How can a small protein grip an exposed strand edge, where backbone groups need hydrogen bond partners and greasy side chains lie next to charged ones? That was the problem posed by this site on a secretion system C-terminal sorting domain-containing protein from the Bacteroidota/Chlorobiota group. Every structure here was computed, and every verdict on binding was drawn from those models without any measurement.

The target sequence was: MEIPNECSLSQNYPNPFNPVTKIKFSIPLSRGVGAEGGRGVLTQLSIYDALGKEITVLINQQLHPGTYEADWDASAYPSGVYYYKLEVSPSTGSGRGFTETKKMVLIK

The starting minibinder, 90 residues long, was: QLLPPDYQNFLPDPFRRRTRRYTYAIGGREEERDGRTRYRAILFIYRNNDDGDIDDDGRTILRYRPPYRRTRRAAERQARRLRRIARRMR

Structure prediction before any mutation:
Amino acid sequence: MEIPNECSLSQNYPNPFNPVTKIKFSIPLSRGVGAEGGRGVLTQLSIYDALGKEITVLINQQLHPGTYEADWDASAYPSGVYYYKLEVSPSTGSGRGFTETKKMVLIK
Amino acid sequence: QLLPPDYQNFLPDPFRRRTRRYTYAIGGREEERDGRTRYRAILFIYRNNDDGDIDDDGRTILRYRPPYRRTRRAAERQARRLRRIARRMR
């Protein structure tokens, strides 16, 4: 996989899961900035419970363009529905950010 | 041990950097693809607990996977580039 052309958030796998799942996402190149240039873009991947309460933040960091895979170990949490949200802030002068939310099911 | 237990690292000089929030490690991986051995460096990002150590509970492991390379030396150059990036990360 080369450097992505667009932000994306994939469905976690496995789903349902017990108690570890993987979440893949992509950060694209900004116009005028190479893959290794600049500081990257501020990226947050967060987990919410069924009531919409944020229960953890898996990553909150400036990330360079590329494809990423996050592991979440939900051993400390009860079975149920959870949501994960990817938020990517706009890069310098490049336009709008990206936000997307997906659902996952923990079955212990 | 920062790298996954089943991960074999061919890089001669392992990289580790710790900040307040994250610990970074770079490992090398070789893999069979289309009947040929391919190589790449992978940047691992671990979230630290409040004491600055890798969080033992609910551990988050983020992996950045650049493109595969045809030679071990090309993957070593890739690792050096990842090291420069990781040194600037917070």

In the starting model, the binder's fourth strand paired with the target's backbone at Thr67, Glu69 and Asp71. Its second and third strands met the target between Thr56 and Gln61, and its helix reached target loops around Glu36 and His64. Each candidate carried a swap in the binder and was compared with the baseline, the best design up to that point.

The first candidate, p.Leu62Ile, ranked better and became the baseline. On the binder's fourth strand, leucine had rested against a largely hydrophobic patch of target Phe25, Ile59, Leu63, Tyr68 and Ala70. Isoleucine kept only Ile59, Tyr68 and Ala70, while binder Ile45 also settled against target Ile59. Isoleucine branches close to the backbone and favors strands, which may have mattered more than reach.

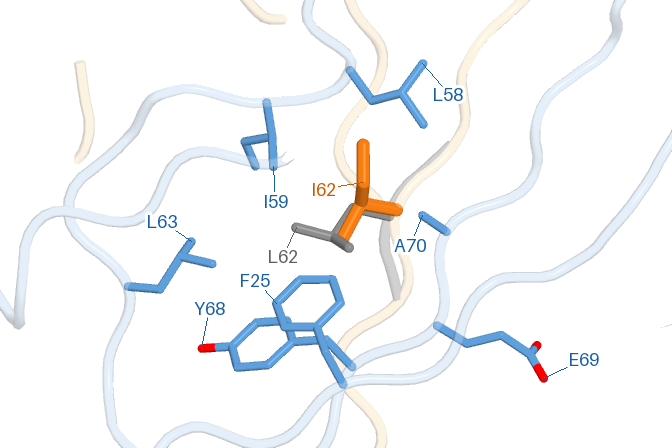
The p.Leu62Ile swap, with the old side chain gray, the new one orange, and target residues including Ile59, Tyr68 and Ala70 blue. These views use one predicted model apiece and draw its polar contacts as dashes; the text counts only contacts that most of the models share.

With p.Tyr22Ser, the design ranked far worse. The second-strand tyrosine had lain against target Ile59 and hydrogen bonded to the backbone of target Asn60, whereas serine only grazed target Gln61. Binder Ile45, Arg47 and Ile62 also lost contacts, suggesting that the large side chain supported the surrounding interface.

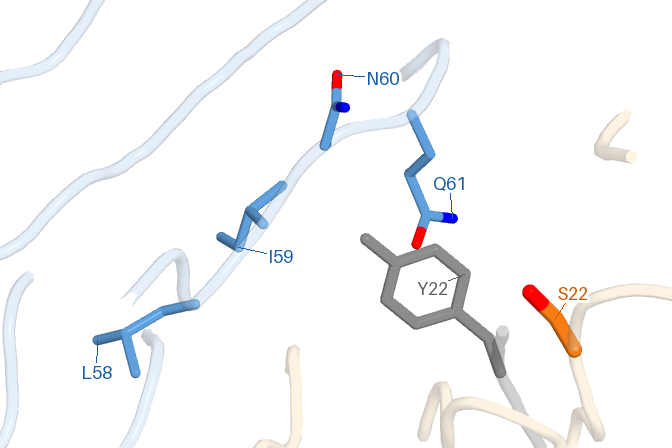
The p.Tyr22Ser swap beside target Leu58, Ile59, Asn60 and Gln61.

In the helix, p.Ile85Leu left the ranking about level and was not kept. Both isomers leaned on target His64, so that contact seemed indifferent to where the side chain branched.

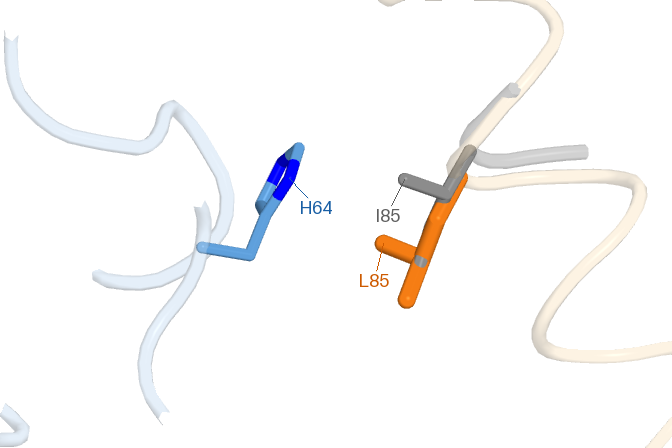
The p.Ile85Leu swap next to target His64.

The loop swap p.Arg59Asn was predicted to weaken binding. Arginine and asparagine alike made only glancing contact with target Asp71 and Asp73, so direct contacts did not explain the drop. A longer-range attraction between arginine and those acids may have been lost.

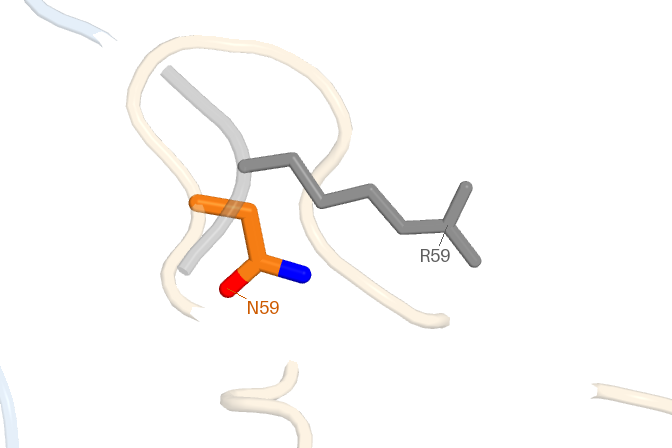
The p.Arg59Asn swap, with no target residue near enough to draw.

Back on the second strand, p.Tyr22Phe ranked far worse. Phenylalanine still covered target Ile59 and also met Gln61, but without a hydroxyl it lost the bond to the target's Asn60 backbone. Elsewhere, binder Met89 left target Gln61, and binder Arg84 gained a salt bridge to target Glu36. Taken with the serine result, this suggested that the position needed a hydroxyl held at the far end of a ring.

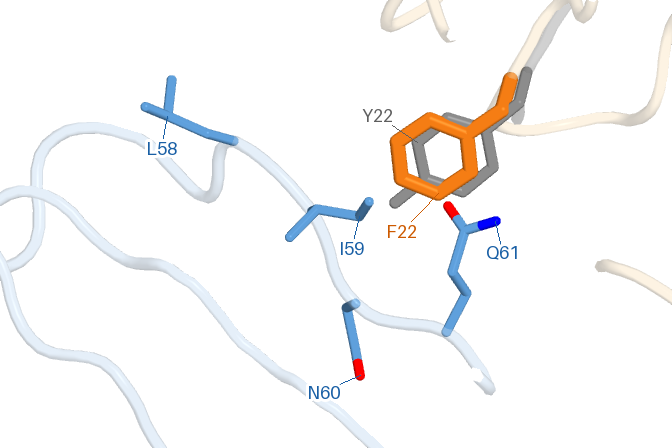
The p.Tyr22Phe swap with target Leu58, Ile59, Asn60 and Gln61.

Reversing a third-strand charge with p.Arg47Glu was predicted to weaken binding greatly. Arginine had hydrogen bonded to target Thr56 and the backbone of Val57. Glutamate scarcely reached Val57, and binder Ile62 lost its contact with target Tyr68. The likely cause was that glutamate, shorter and normally unable to donate hydrogen bonds from its side chain, could not serve the same partners.

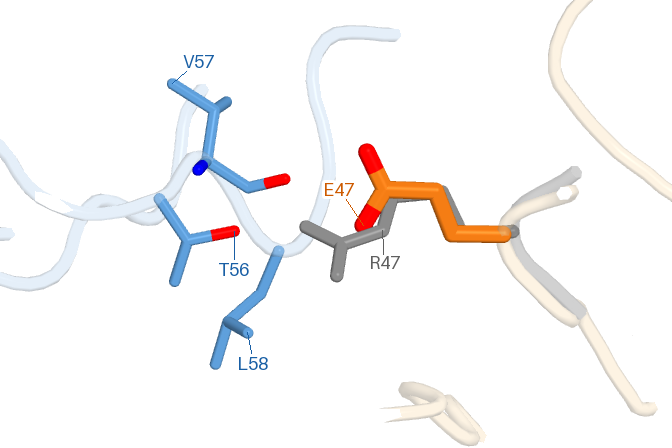
The p.Arg47Glu swap near target Thr56, Val57 and Leu58.

The candidate carrying p.Arg59Glu ranked worse. Where the loop arginine had brushed target Asp71 and Asp73, glutamate made no lasting contact. Both the neutral and the acidic replacement had now fallen short, consistent with a preference for positive charge near these aspartates.

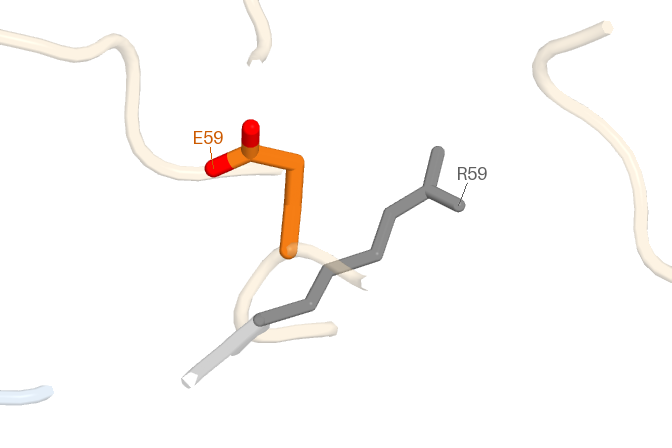
The p.Arg59Glu swap, with no target residue within drawing distance.

Next, p.Ile62Ala ranked far worse. Isoleucine had nestled among target Ile59, Tyr68 and Ala70, but with alanine the binder could not be placed reliably on the target. There were thus no trustworthy new contacts to read, though a methyl group was presumably too small to cover the patch.

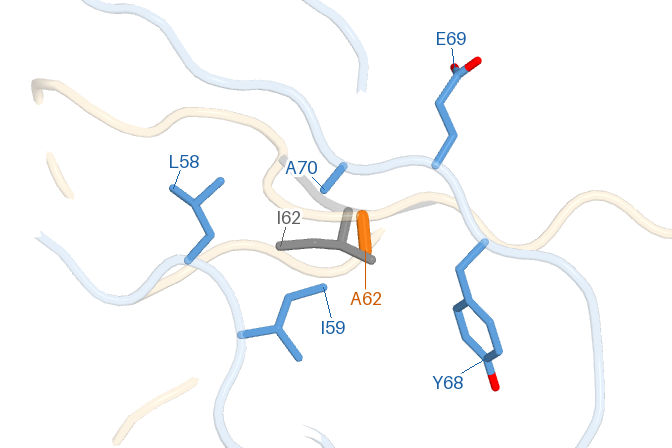
The p.Ile62Ala swap with target residues including Ile59, Tyr68 and Ala70.

At the binder's C terminus, p.Arg90Trp was expected to weaken binding sharply. Arg90 had made a backbone hydrogen bond to target Gln61. Tryptophan lost it and only skimmed target Arg39 and Gln62, perhaps because the bulky ring could not be accommodated in the old arrangement.

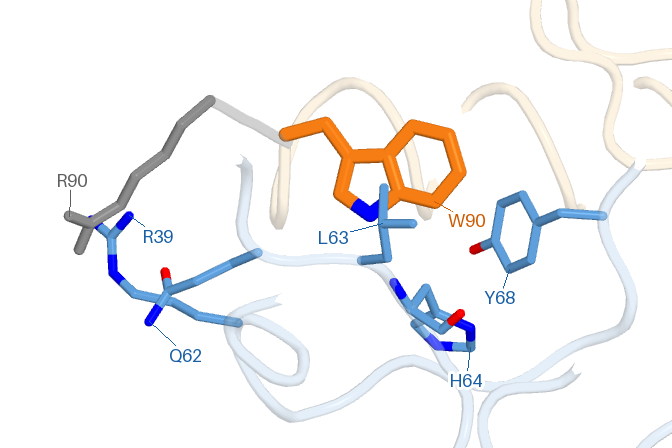
The p.Arg90Trp swap, with the old binder laid onto the new pose, near target residues including Arg39 and Gln62.

The fourth-strand candidate p.Ile62Met ranked far below the baseline. Methionine kept isoleucine's target partners and added Phe25 and Leu63, matching the original leucine's set. Touching more residues evidently did not mean fitting better. The contacts alone left the loss unexplained, but a flexible chain may have been costlier to hold in place than a compact, branched one.

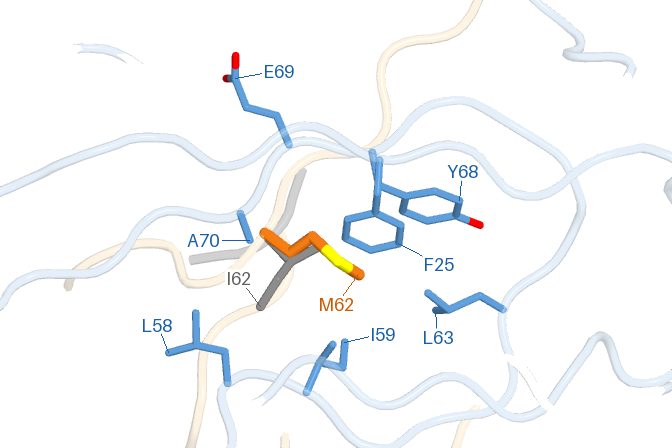
The p.Ile62Met swap among target residues including Phe25, Ile59, Leu63, Tyr68 and Ala70.

Ending the chain with p.Arg90Pro gave a worse ranking. Proline lay against target Gln61 but did not keep the backbone hydrogen bond, and binder Tyr22 gained contact with that glutamine as binder Met89 lost it. Proline and tryptophan had both given up the same bond, which pointed to it as a useful anchor.

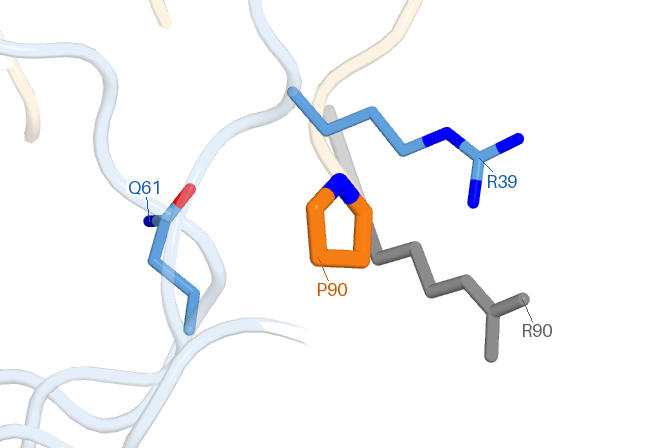
The p.Arg90Pro swap beside target Arg39 and Gln61.

For p.Ile62Lys, the prediction was much weaker binding. Isoleucine's fit against target Ile59, Tyr68 and Ala70 gave way to a model with no dependable binding arrangement. Burying a charged amine on that patch would mean stripping away its water, a plausible reason for the result.

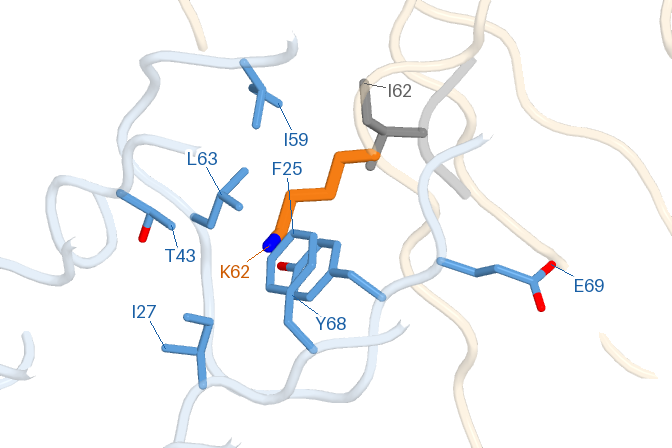
The p.Ile62Lys variant laid onto the earlier design's pose, with target residues including Phe25, Ile59, Leu63 and Tyr68.

On the second strand, p.Tyr24Phe ranked worse. Tyrosine had hydrogen bonded to target Gln61, while phenylalanine hardly made contact with it. Since the side chains differ only by a hydroxyl, that bond probably accounted for the difference.

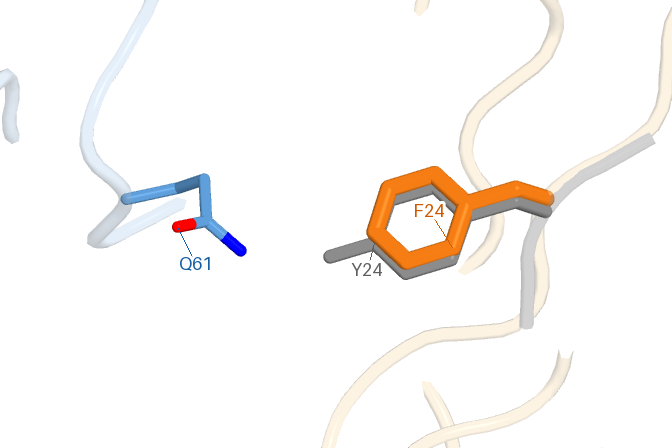
The p.Tyr24Phe swap next to target Gln61.

The loop candidate p.Arg69Phe ranked about the same, and the baseline stood. Neither side chain engaged the target steadily, which may explain why so large a chemical change was tolerated. A backbone hydrogen bond appeared between binder Arg59 and target Asp73 without any evident benefit.

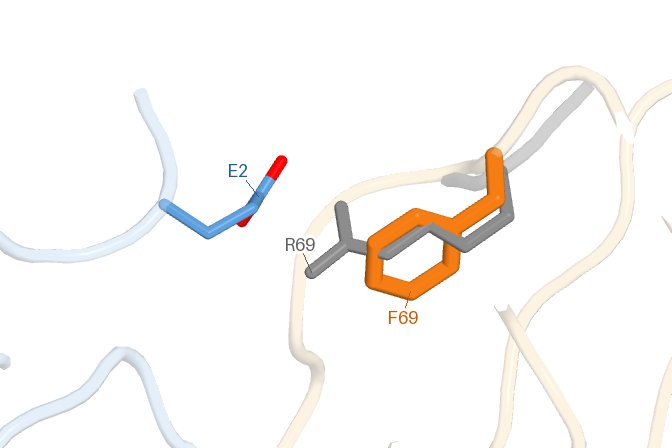
The p.Arg69Phe swap with target Glu2.

With p.Tyr24Leu, binding was predicted to weaken greatly. Leucine lost tyrosine's bond to target Gln61 and found no stable partner. Although binder Tyr22 gained contact with that glutamine, the backbone bond between binder Arg65 and target Thr67 disappeared. The drop exceeded that for phenylalanine, suggesting that the ring helped seat the binder in addition to carrying the hydroxyl.

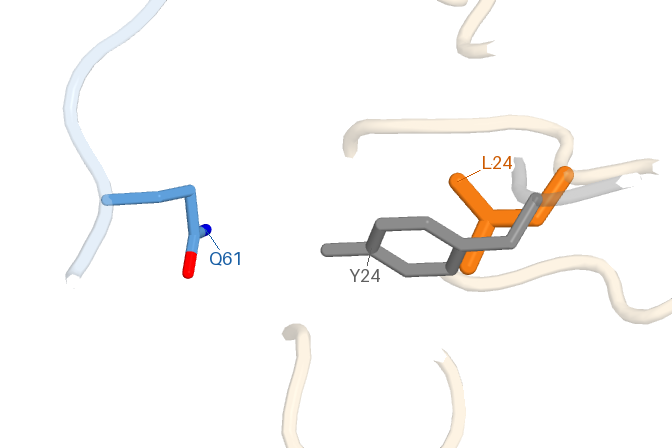
The p.Tyr24Leu swap near target Gln61.

In the loop after the fourth strand, p.Pro67Tyr made little difference to the ranking and was not adopted. Proline had rested on target Glu2. Tyrosine lay against both Met1 and Glu2 of the target and hydrogen bonded to their backbone, while binder Arg84 gained a salt bridge to target Glu36. Chain ends are often mobile, so extra contacts there may have been worth little.

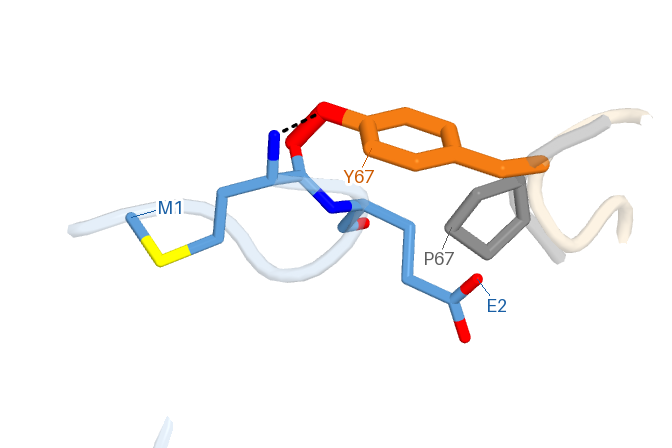
The p.Pro67Tyr swap beside target Met1 and Glu2.

On the fourth strand, p.Arg65Leu was predicted to strengthen binding and was carried into the baseline. The backbone bond to target Thr67 survived, while arginine's salt bridge to target Glu69 was replaced by leucine packing against the same residue. Binder Tyr22 also gained contact with target Gln61. Binder Arg63 already paired with target Glu69, so the lost bridge may have been redundant, and covering the glutamate's carbon chain more useful.

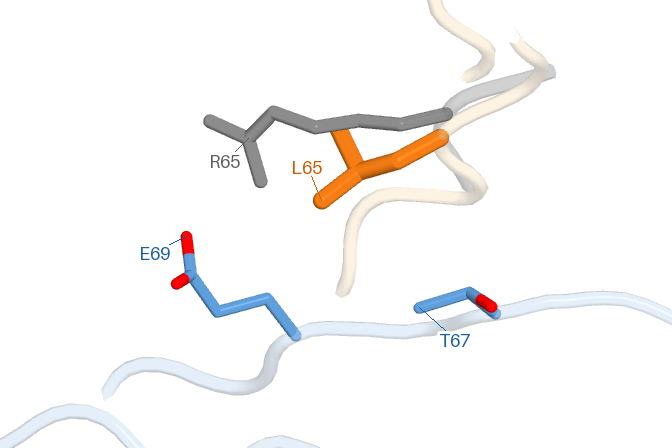
The p.Arg65Leu swap with target Thr67 and Glu69.

Against this new baseline, p.Ile61Leu ranked about even and was set aside. Both residues made the same fourth-strand backbone bond to target Asp71, an interaction that does not directly involve the side chain. Binder Tyr22 lost its contact with target Gln61 at no apparent cost.

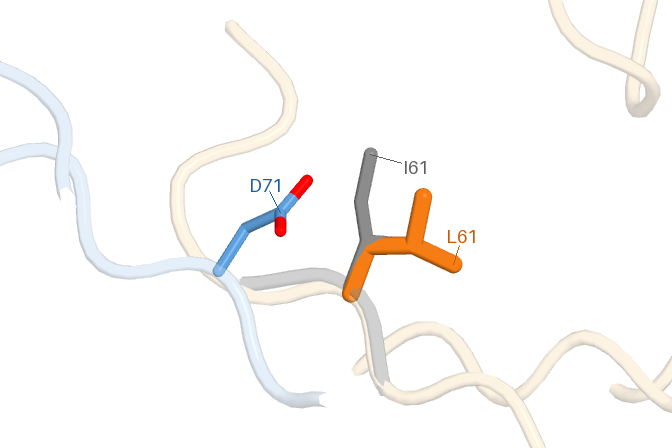
The p.Ile61Leu swap next to target Asp71.

The helix swap p.Arg81Gln left the ranking essentially unchanged and was not retained. Arginine's salt bridge to target Glu36 gave way to a faint contact from glutamine. That bridge apparently added little, perhaps because water competed for the charges on this target loop.

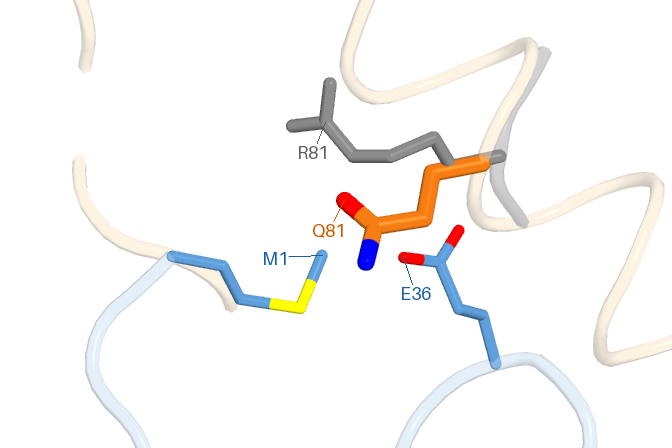
The p.Arg81Gln swap with target Met1 and Glu36.

The best design overall carried p.Leu62Ile + p.Arg65Leu. It ranked far better than the start, and its interface was predicted with confidence.

Its sequence was: QLLPPDYQNFLPDPFRRRTRRYTYAIGGREEERDGRTRYRAILFIYRNNDDGDIDDDGRTIIRYLPPYRRTRRAAERQARRLRRIARRMR

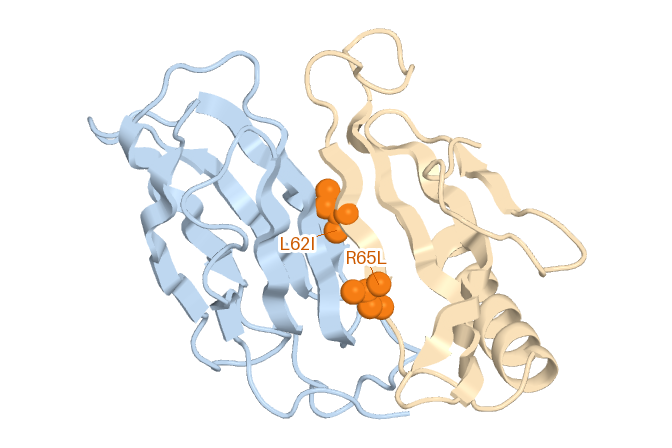
The whole final complex, with the target pale blue, the binder pale orange and the side chains of p.Leu62Ile + p.Arg65Leu as orange spheres.

The predictions favored a binder whose positions 61, 63 and 65 paired through the backbone with target Asp71, Glu69 and Thr67. Along that strand, they preferred isoleucine at 62 against the target's hydrophobic patch, and leucine over arginine at 65. Around it they favored hydrogen bonds from binder Tyr22 to the target's Asn60 backbone, from binder Tyr24 and the Arg90 backbone to target Gln61, and from binder Arg47 to target Thr56 and Val57. Arginine was also preferred at binder position 59, near the target's aspartates.

The changes to avoid, by these predictions, were a tiny, flexible or charged side chain at binder position 62, loss of the hydroxyl or ring of Tyr22 or Tyr24, an acid at 47, loss of the positive charge at 59, and tryptophan or proline at 90. Binder positions 61, 67, 69, 81 and 85 each tolerated the swap tried there, but gained nothing clear from it.